Editing a minibinder against a halobacterial DUF7344 protein

The target was a DUF7344 domain-containing protein from Halobacteria: MTSSSPPSDSAVLSPLSLDTVLELLANQRRRFALYSLLTADGSSVEFEPLIEDVATLEAALTEDALTRERYQDVAADLYQWHLPVLDDVGIIDYDPRQDLIRVFEDSCLRKWTLRVQQDEFL

The starting binder had 92 residues: NKKIIKYLEKKFKKRFEELREKRKKEKKFNKDDFFDRALELAKKLKKFKKLIKKFDAENLPEIIELIEEIAEISIFAGKLALQVLIRVLENQ

The two are predicted to dock like this:
């Protein structure tokens, strides 16, 4: 009797822990990024549309005026902090050469992000 | 409310696709247009929040029209507003 098949080289998905999900949601700008990424129609989002969504939502839900400086602050903050955080935990794959963000599903993150989104508007 | 929710989901799925196709045909906008449209969007989202907070079924047509106006400016914002309305209708 021959041995079993070799292990698959497919990626093994590990769900995010609740602690990780809650840490991701503890920052307002990162929440706005998650709302945009998780409502996108495909598995990929471009960086400029993400900046636009986040900056626009900030202007609408906070009392901050939207200026060119604030737009640039959002862009820099997403690039320097929030996208790397999301990439490190494995929910996105960000390719700065192509300015493209690939989004991976996590049911725990999606559930809690939707719940928090509802409170943000109400 | 299940019937009206299914109607809204079907209606706006079609509408978002129409708006996506329209944006493809219009080419890019300059950055100055974006900031003007962002201001208009913020005003509409604040109005939406007020109507949703004091939700009254008599205002539903006004809320739906407002979501349409929001989606014309930002498909993303239109989708968020629709999700909020659906949640409110589910809780009635």
């Amino acid at each position: 009797m021959t041995s079993s098949s070799p292990p698959s080289d497919s990626a093994v998905l590990s769900p995010l822990s609740l602690d990780t999900v809650l840490e991701l949601l503890a920052n307002q700008r990162r929440r706005f990024a998650l709302y945009s990424l998780l409502t996108a129609d495909g598995s990929s989002v471009e960086f400029e549309p993400l900046i636009e969504d986040v900056a626009t939502l900030e202007a609408a839900l906070t009392e901050d005026a939207l200026t060119r400086e604030r737009y640039q602050d959002v862009a820099a903050d997403l690039y320097q902090w929030h996208l790397p955080v999301l990439d490190d935990v494995g929910i996105i794959d960000y390719d700065p050469r192509q300015d493209l963000i690939r989004v991976f599903e996590d049911s725990c993150l999606r559930k809690w992000t939707l719940r928090v989104q509802q409170d943000e508007f109400l | 409310n299940k019937k009206i929710i299914k109607y809204l989901e079907k209606k706006f799925k079609k509408r978002f696709e129409e708006l996506r196709e329209k944006r493809k045909k219009e080419k890019k906008f300059n950055k100055d247009d974006f900031f003007d449209r962002a201001l208009e969007l913020a005003k509409k989202l604040k109005k939406f929040k007020k109507l949703i907070k004091k939700f009254d079924a008599e205002n539903l047509p006004e809320i739906i029209e407002l979501i349409e106006e929001i989606a014309e400016i930002s498909i993303f914002a239109g989708k968020l507003a629709l999700q909020v309305l659906i949640r409110v209708l589910e809780n009635q």

The site was mostly helical. The binder's second helix ran from the target's Leu66, Arg68 and Tyr71, beside acidic Glu48 and Glu52, past Thr56 and Ala60 to Phe121. Its fourth helix covered the target's Tyr35 and Leu57 and also reached Phe121.

All structures were computed, as was each verdict on whether binding rose, fell or held; nothing was measured. Each variant carried script-chosen edits to the template, the best binder so far, and was compared with it.

The first variant, Arg20→Tyr with Lys79→Tyr, ranked far lower. Both original side chains had formed salt bridges with the target's Asp41. Tyr20 found no lasting partner, and Tyr79 rested against target Thr39. Leaving Asp41 without its positive partners probably hurt, despite a new salt bridge from binder Arg87 to target Asp119.

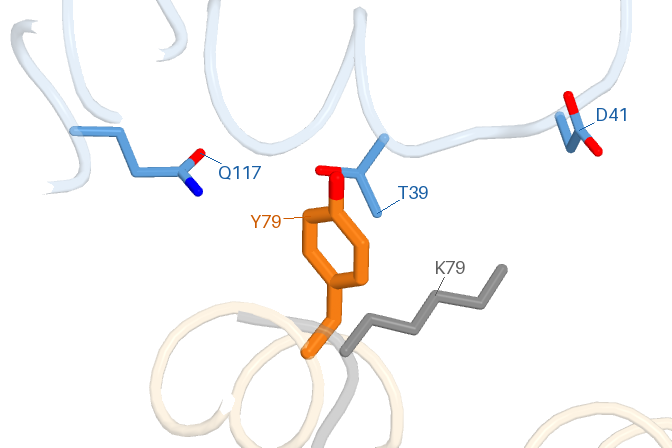
Lys79→Tyr near target Thr39, Asp41 and Gln117, with the old side chain gray, the new one orange and target residues blue. Here and below, any dashes link polar atoms that lie close in one sampled model; only those that persist from model to model count as bonds in the text.

Ala42→Gly, Leu45→Ala and Phe76→Tyr together gave a predicted loss. The shortened residues at 42 and 45 nearly lost touch with target Ala60. Tyr76 kept the old ring's contacts with target Tyr35, Ser36, Asp53 and Leu57 and added a hydrogen bond to the target backbone at Phe32. Thinner packing, or glycine's tendency to loosen helices, may have outweighed that bond.

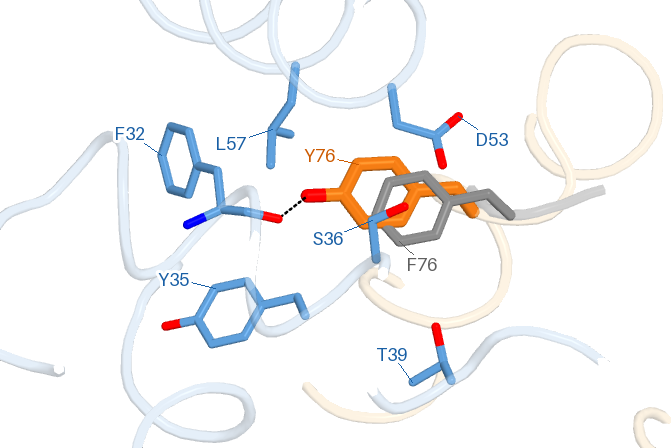
Phe76→Tyr among target Phe32, Tyr35, Ser36, Asp53 and Leu57.

A variant with Asp32→Leu, Leu41→Phe and Ile52→Leu ranked lower. Leucine could not keep Asp32's salt bridge to target Arg68, and position 52 lost its faint contact with target Leu122. Phe41 reached beyond target Thr56 to Leu57 and Ala60, but the wider contact did not carry the combination.

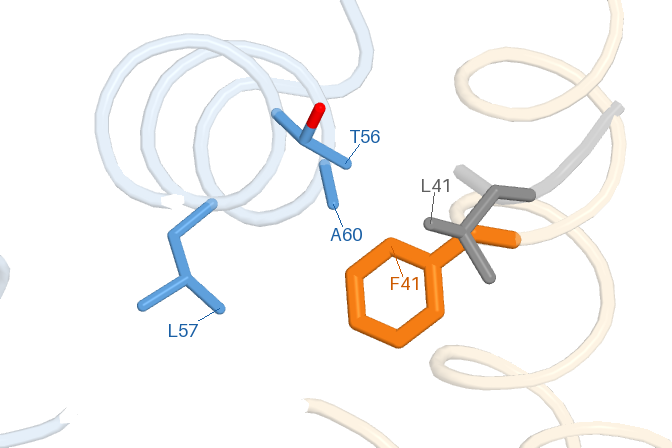
Leu41→Phe beside target Thr56, Leu57 and Ala60.

Pairing Lys31→Arg with Leu45→His brought a large predicted loss. Arg31 preserved the salt bridge to target Glu48 and met Tyr71, but came close to the target's positive Arg68. His45 still touched target Ala60, while binder Ala42 no longer did. Charge repulsion and a polar ring in a nonpolar spot are both plausible causes.

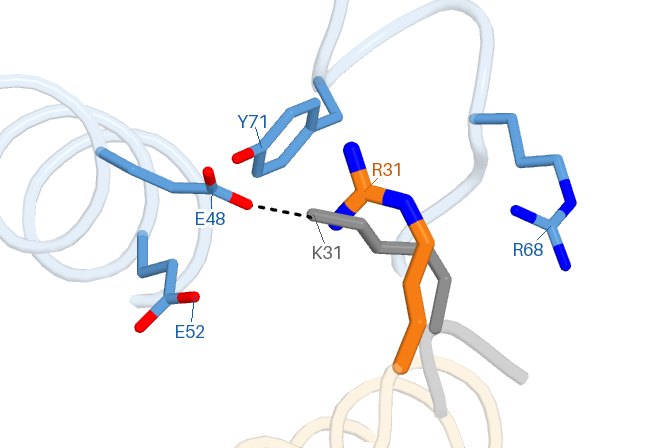
Lys31→Arg with target Glu48, Glu52, Arg68 and Tyr71.

Lys31→Asn plus Phe35→Ile ranked lower. Neutral Asn31 gave up the salt bridge to target Glu48. Phe35 had spread across the target's Leu66, Thr67, Arg68 and Tyr71, whereas isoleucine only grazed Leu66, suggesting that a compact, branched side chain could not cover this surface.

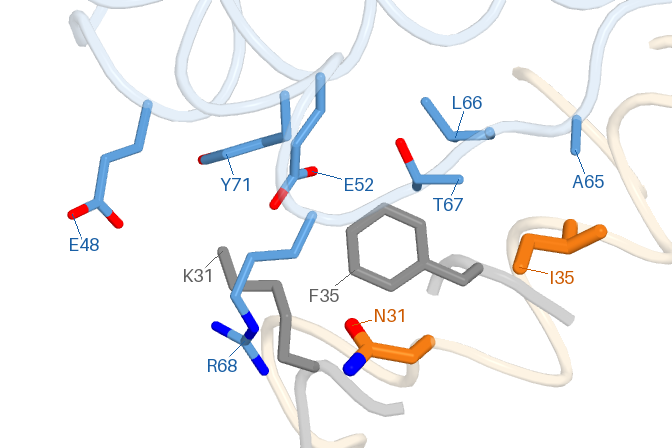
Phe35→Ile and Lys31→Asn near target Glu48, Leu66, Thr67, Arg68 and Tyr71.

With Phe35→Pro, Leu80→Phe and Gln83→Leu, the binder ranked far lower. Proline kept just a trace of contact with target Leu66, and it also tends to disrupt helices. Phe80 retained leucine's target neighbours, Tyr35, Leu57, Gln117 and Phe121, and position 83 stayed peripheral. Proline is the likeliest culprit, though it was not tested alone.

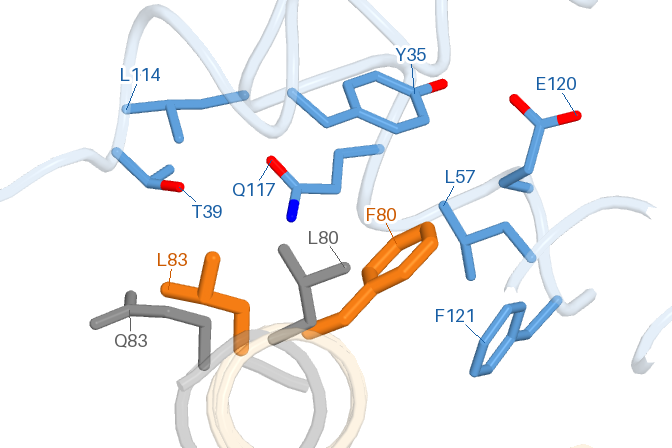
Leu80→Phe and Gln83→Leu near target Tyr35, Leu57, Leu114, Gln117 and Phe121.

Leu80→Arg and Val84→Met produced a large predicted loss. In the template, Leu80 sat among the target's Tyr35, Leu57, Gln117 and Phe121, with Val84 also against Phe121. The variant could not be placed reliably, so its contacts are unknown, but burying a charge in that largely nonpolar patch would probably be costly.

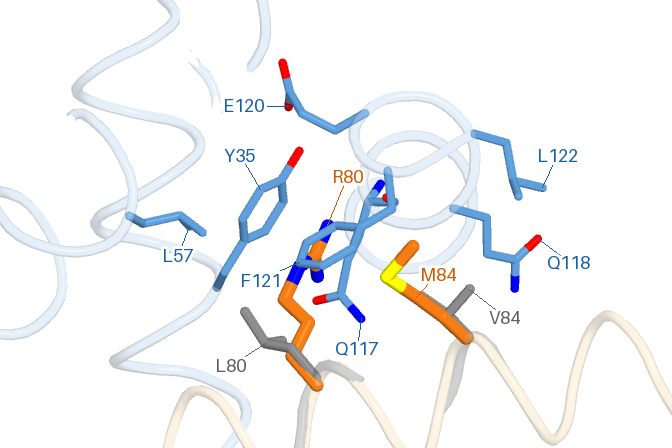
Leu80→Arg and Val84→Met, overlaid on the template's pose, near target Tyr35, Leu57, Gln117 and Phe121.

Next came Phe35→Leu with Leu41→His, which ranked lower. Of the ring's target partners, Leu35 kept only Arg68, while His41 touched target Thr56 as leucine had. The shrunken contact suggests that being nonpolar was not enough at position 35.

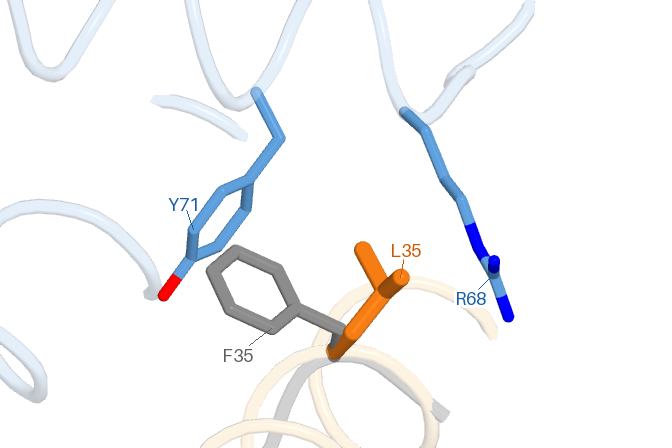
Phe35→Leu beside target Arg68 and Tyr71, with the old binder overlaid on the new pose.

For Phe35→Ile with Leu41→Phe, the predicted loss was large. Ile35 reached target Leu66 and Thr67 but not Arg68 or Tyr71, and binder Phe34 also let go of Tyr71. This time Phe41 touched only target Thr56. Uncovering Tyr71 may explain part of the drop.

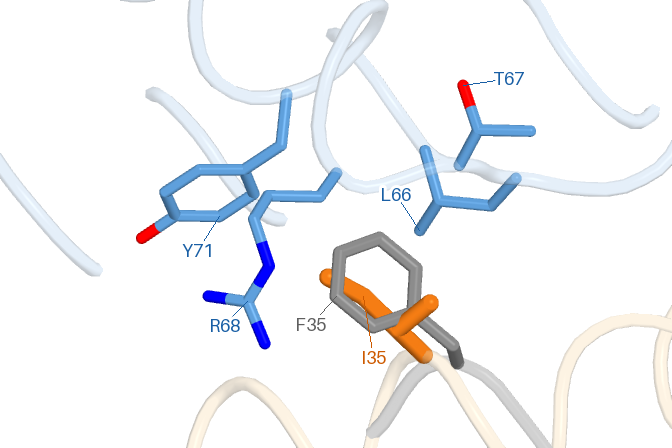
Phe35→Ile with target Leu66, Thr67, Arg68 and Tyr71.

Arg20→Tyr, Asp32→Tyr and Val84→Asn ranked far lower as a set. The tyrosines removed salt bridges to target Asp41 and Arg68 and offered almost no contact in return. Position 84, now polar, shifted from target Phe121 to Leu122. The lost charge pairs plausibly contributed.

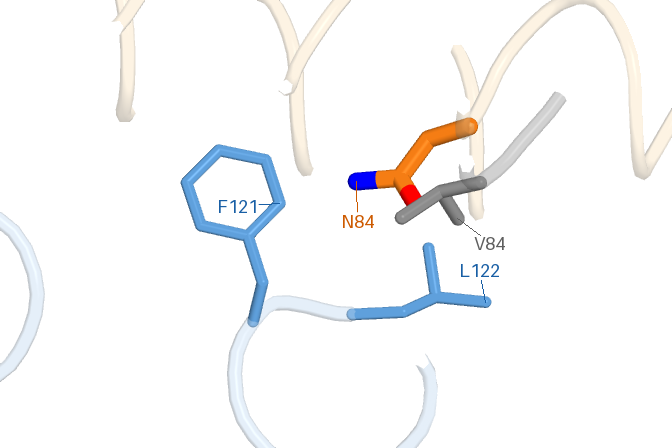
Val84→Asn beside target Phe121 and Leu122.

Combining Lys46→Ile, Lys49→Ala and Phe76→Tyr led to a large predicted loss. Lys46 had brushed target Ala60, Lys49 had leaned on target Phe121, and Phe76 had lain by target Tyr35 and Leu57. No dependable arrangement emerged for the variant, so contacts cannot explain the result.

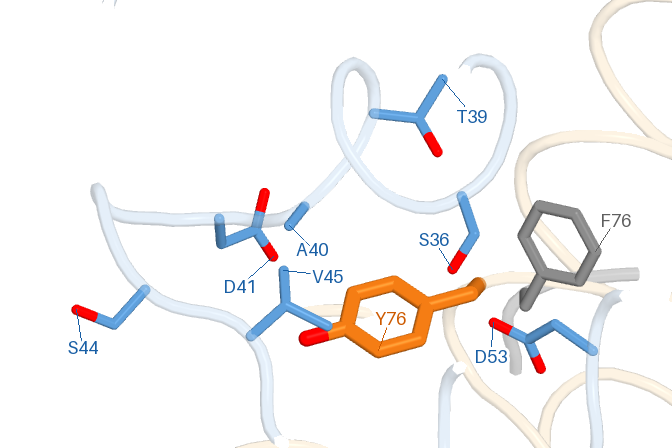
Phe76→Tyr with target Ser36, Thr39, Ala40, Asp41 and Asp53.

Phe34→Ile with Lys49→Trp ranked far higher and became the template. Position 34 kept target Tyr71 and exchanged Glu52 and Leu66 for Glu48. Trp49 spanned target Ala60 and Phe121, where lysine had met only the latter. Nearby, binder Arg37 gained a salt bridge to target Glu52, and binder Ala38 and Leu41 met target Tyr71 and Glu52, respectively. Some contacts vanished, including binder Asp32's bridge to target Arg68. The second helix seems to have settled into a better fit, though neither edit can be credited alone.

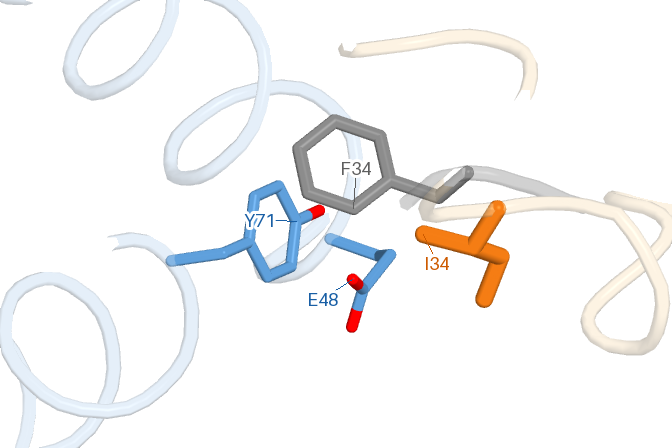
Phe34→Ile near target Glu48 and Tyr71, with the old binder overlaid on the new pose.

On that template, Ile34→Tyr, Trp49→Leu and Ala77→Ile gave a predicted gain, and all were carried forward. Tyr34 left target Tyr71 to lie along Glu48, Pro49 and Glu52, a partly polar surface that may suit a ring with a hydroxyl. Leu49 kept target Phe121 but not Ala60. Where Ala77 had made no lasting contact, isoleucine reached target Thr56 and Leu57, plausibly filling spare room. Binder Lys46 also gained a hydrogen bond to the target backbone at Thr62.

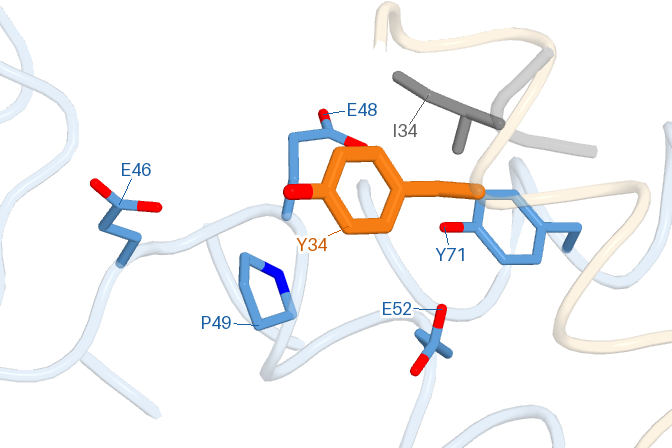
Ile34→Tyr among target Glu48, Pro49, Glu52 and Tyr71.

The variant carrying Tyr34→Trp, Phe35→Ile and Phe76→His ranked far lower. Trp34 traded target Glu48 and Pro49 for Leu66 and Tyr71, and Ile35 held only target Arg68. His76 hydrogen-bonded to target Asp53 and touched Ala40, but abandoned Tyr35, Ser36, Thr39 and Leu57. The new polar bond apparently could not offset so much lost packing.

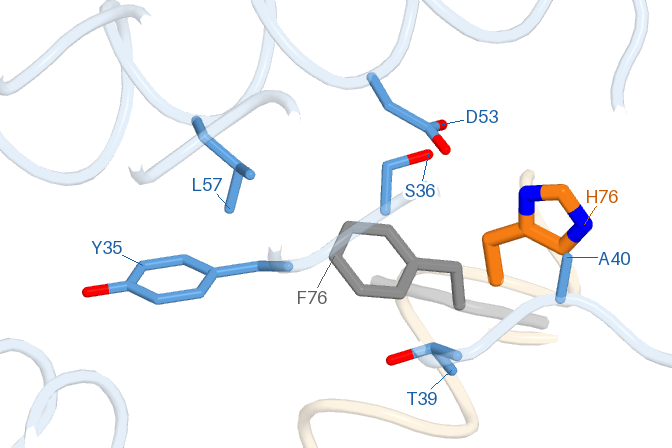
Phe76→His among target Tyr35, Ser36, Thr39, Ala40, Asp53 and Leu57.

Tyr34→Ile and Arg87→Lys resulted in a predicted loss. Ile34 stayed against target Glu48 and Glu52 but lost Pro49. Lys87 still touched target Leu122 and no longer sat near the target's positive Arg115, but it lacked the salt bridge to Asp119. Either tyrosine's breadth or arginine's reach could have been what was missing.

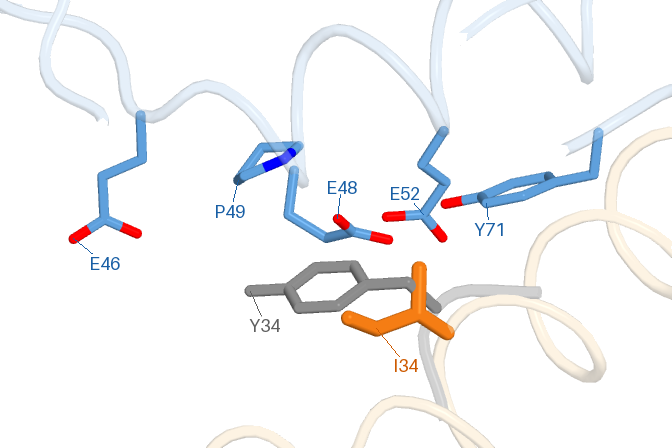
Tyr34→Ile near target Glu48, Pro49, Glu52 and Tyr71.

Ala38→Arg together with Leu80→Ser ranked far lower. Ala38 had fitted against target Glu52 and Tyr71, and Leu80 against target Leu57 and Phe121. The variant's placement was too uncertain to interpret, so crowding by arginine and lost nonpolar bulk at 80 are only possibilities.

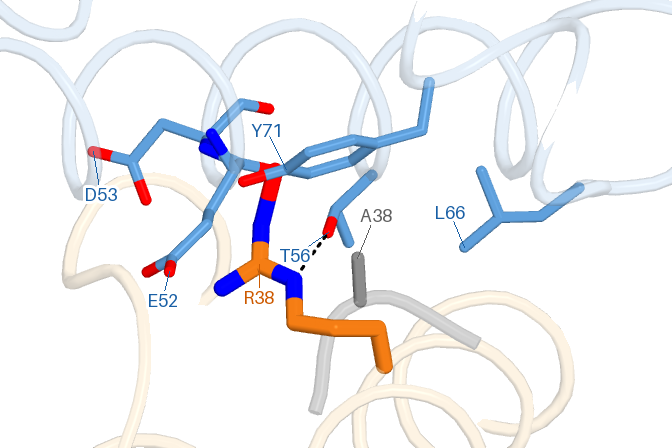
Ala38→Arg with target Glu52, Asp53, Thr56, Leu66 and Tyr71.

Phe35→Gly, Leu49→Phe and Phe76→Leu brought a large predicted loss. These edits removed the rings covering the target's Leu66–Tyr71 and Tyr35–Leu57 patches and enlarged the residue facing its Phe121. No trustworthy model of the complex resulted, though losing both broad contacts is a reasonable explanation.

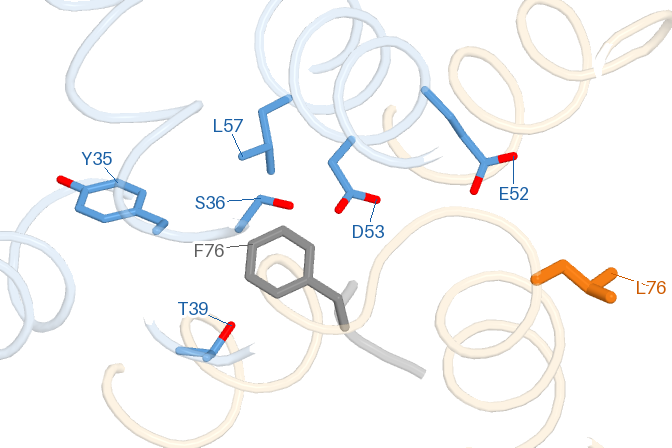
Phe76→Leu, overlaid on the template's pose, near target Tyr35, Ser36, Thr39, Asp53 and Leu57.

The best design overall differed from the start by Phe34→Tyr, Lys49→Leu and Ala77→Ile, ranked far higher, and had a confidently predicted interface: NKKIIKYLEKKFKKRFEELREKRKKEKKFNKDDYFDRALELAKKLKKFLKLIKKFDAENLPEIIELIEEIAEISIFIGKLALQVLIRVLENQ

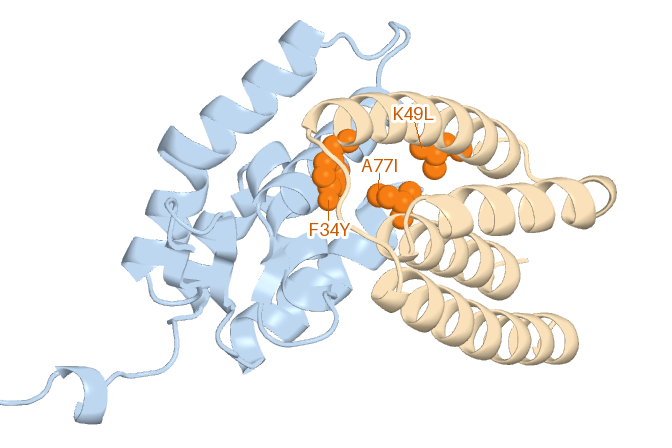
The whole final complex, with the target pale blue, the binder pale orange and side chains that differ from the start as orange spheres.

Against this target, the predictions favor phenylalanine at binder position 35, over the target's Leu66, Thr67, Arg68 and Tyr71, and at 76, beside its Tyr35 and Leu57. They also favor leucine at 80, between target Leu57 and Phe121. Every variant replacing one of these ranked lower, although each carried other edits too.

Around that core, the favored combination has tyrosine at 34 along target Glu48, Pro49 and Glu52, isoleucine at 77 against target Thr56 and Leu57, and a sizeable nonpolar residue at 49 on target Phe121. It keeps small alanines at 38 and 42 and leucines at 41 and 45, with arginines at 20, 37 and 87 facing the target's acidic Asp41, Glu52 and Asp119.

The predictions argue against shrinking the core rings, putting glycine or proline in the second helix, placing polar or charged residues at 80, and trading salt bridges for bulky side chains that reach little of the target.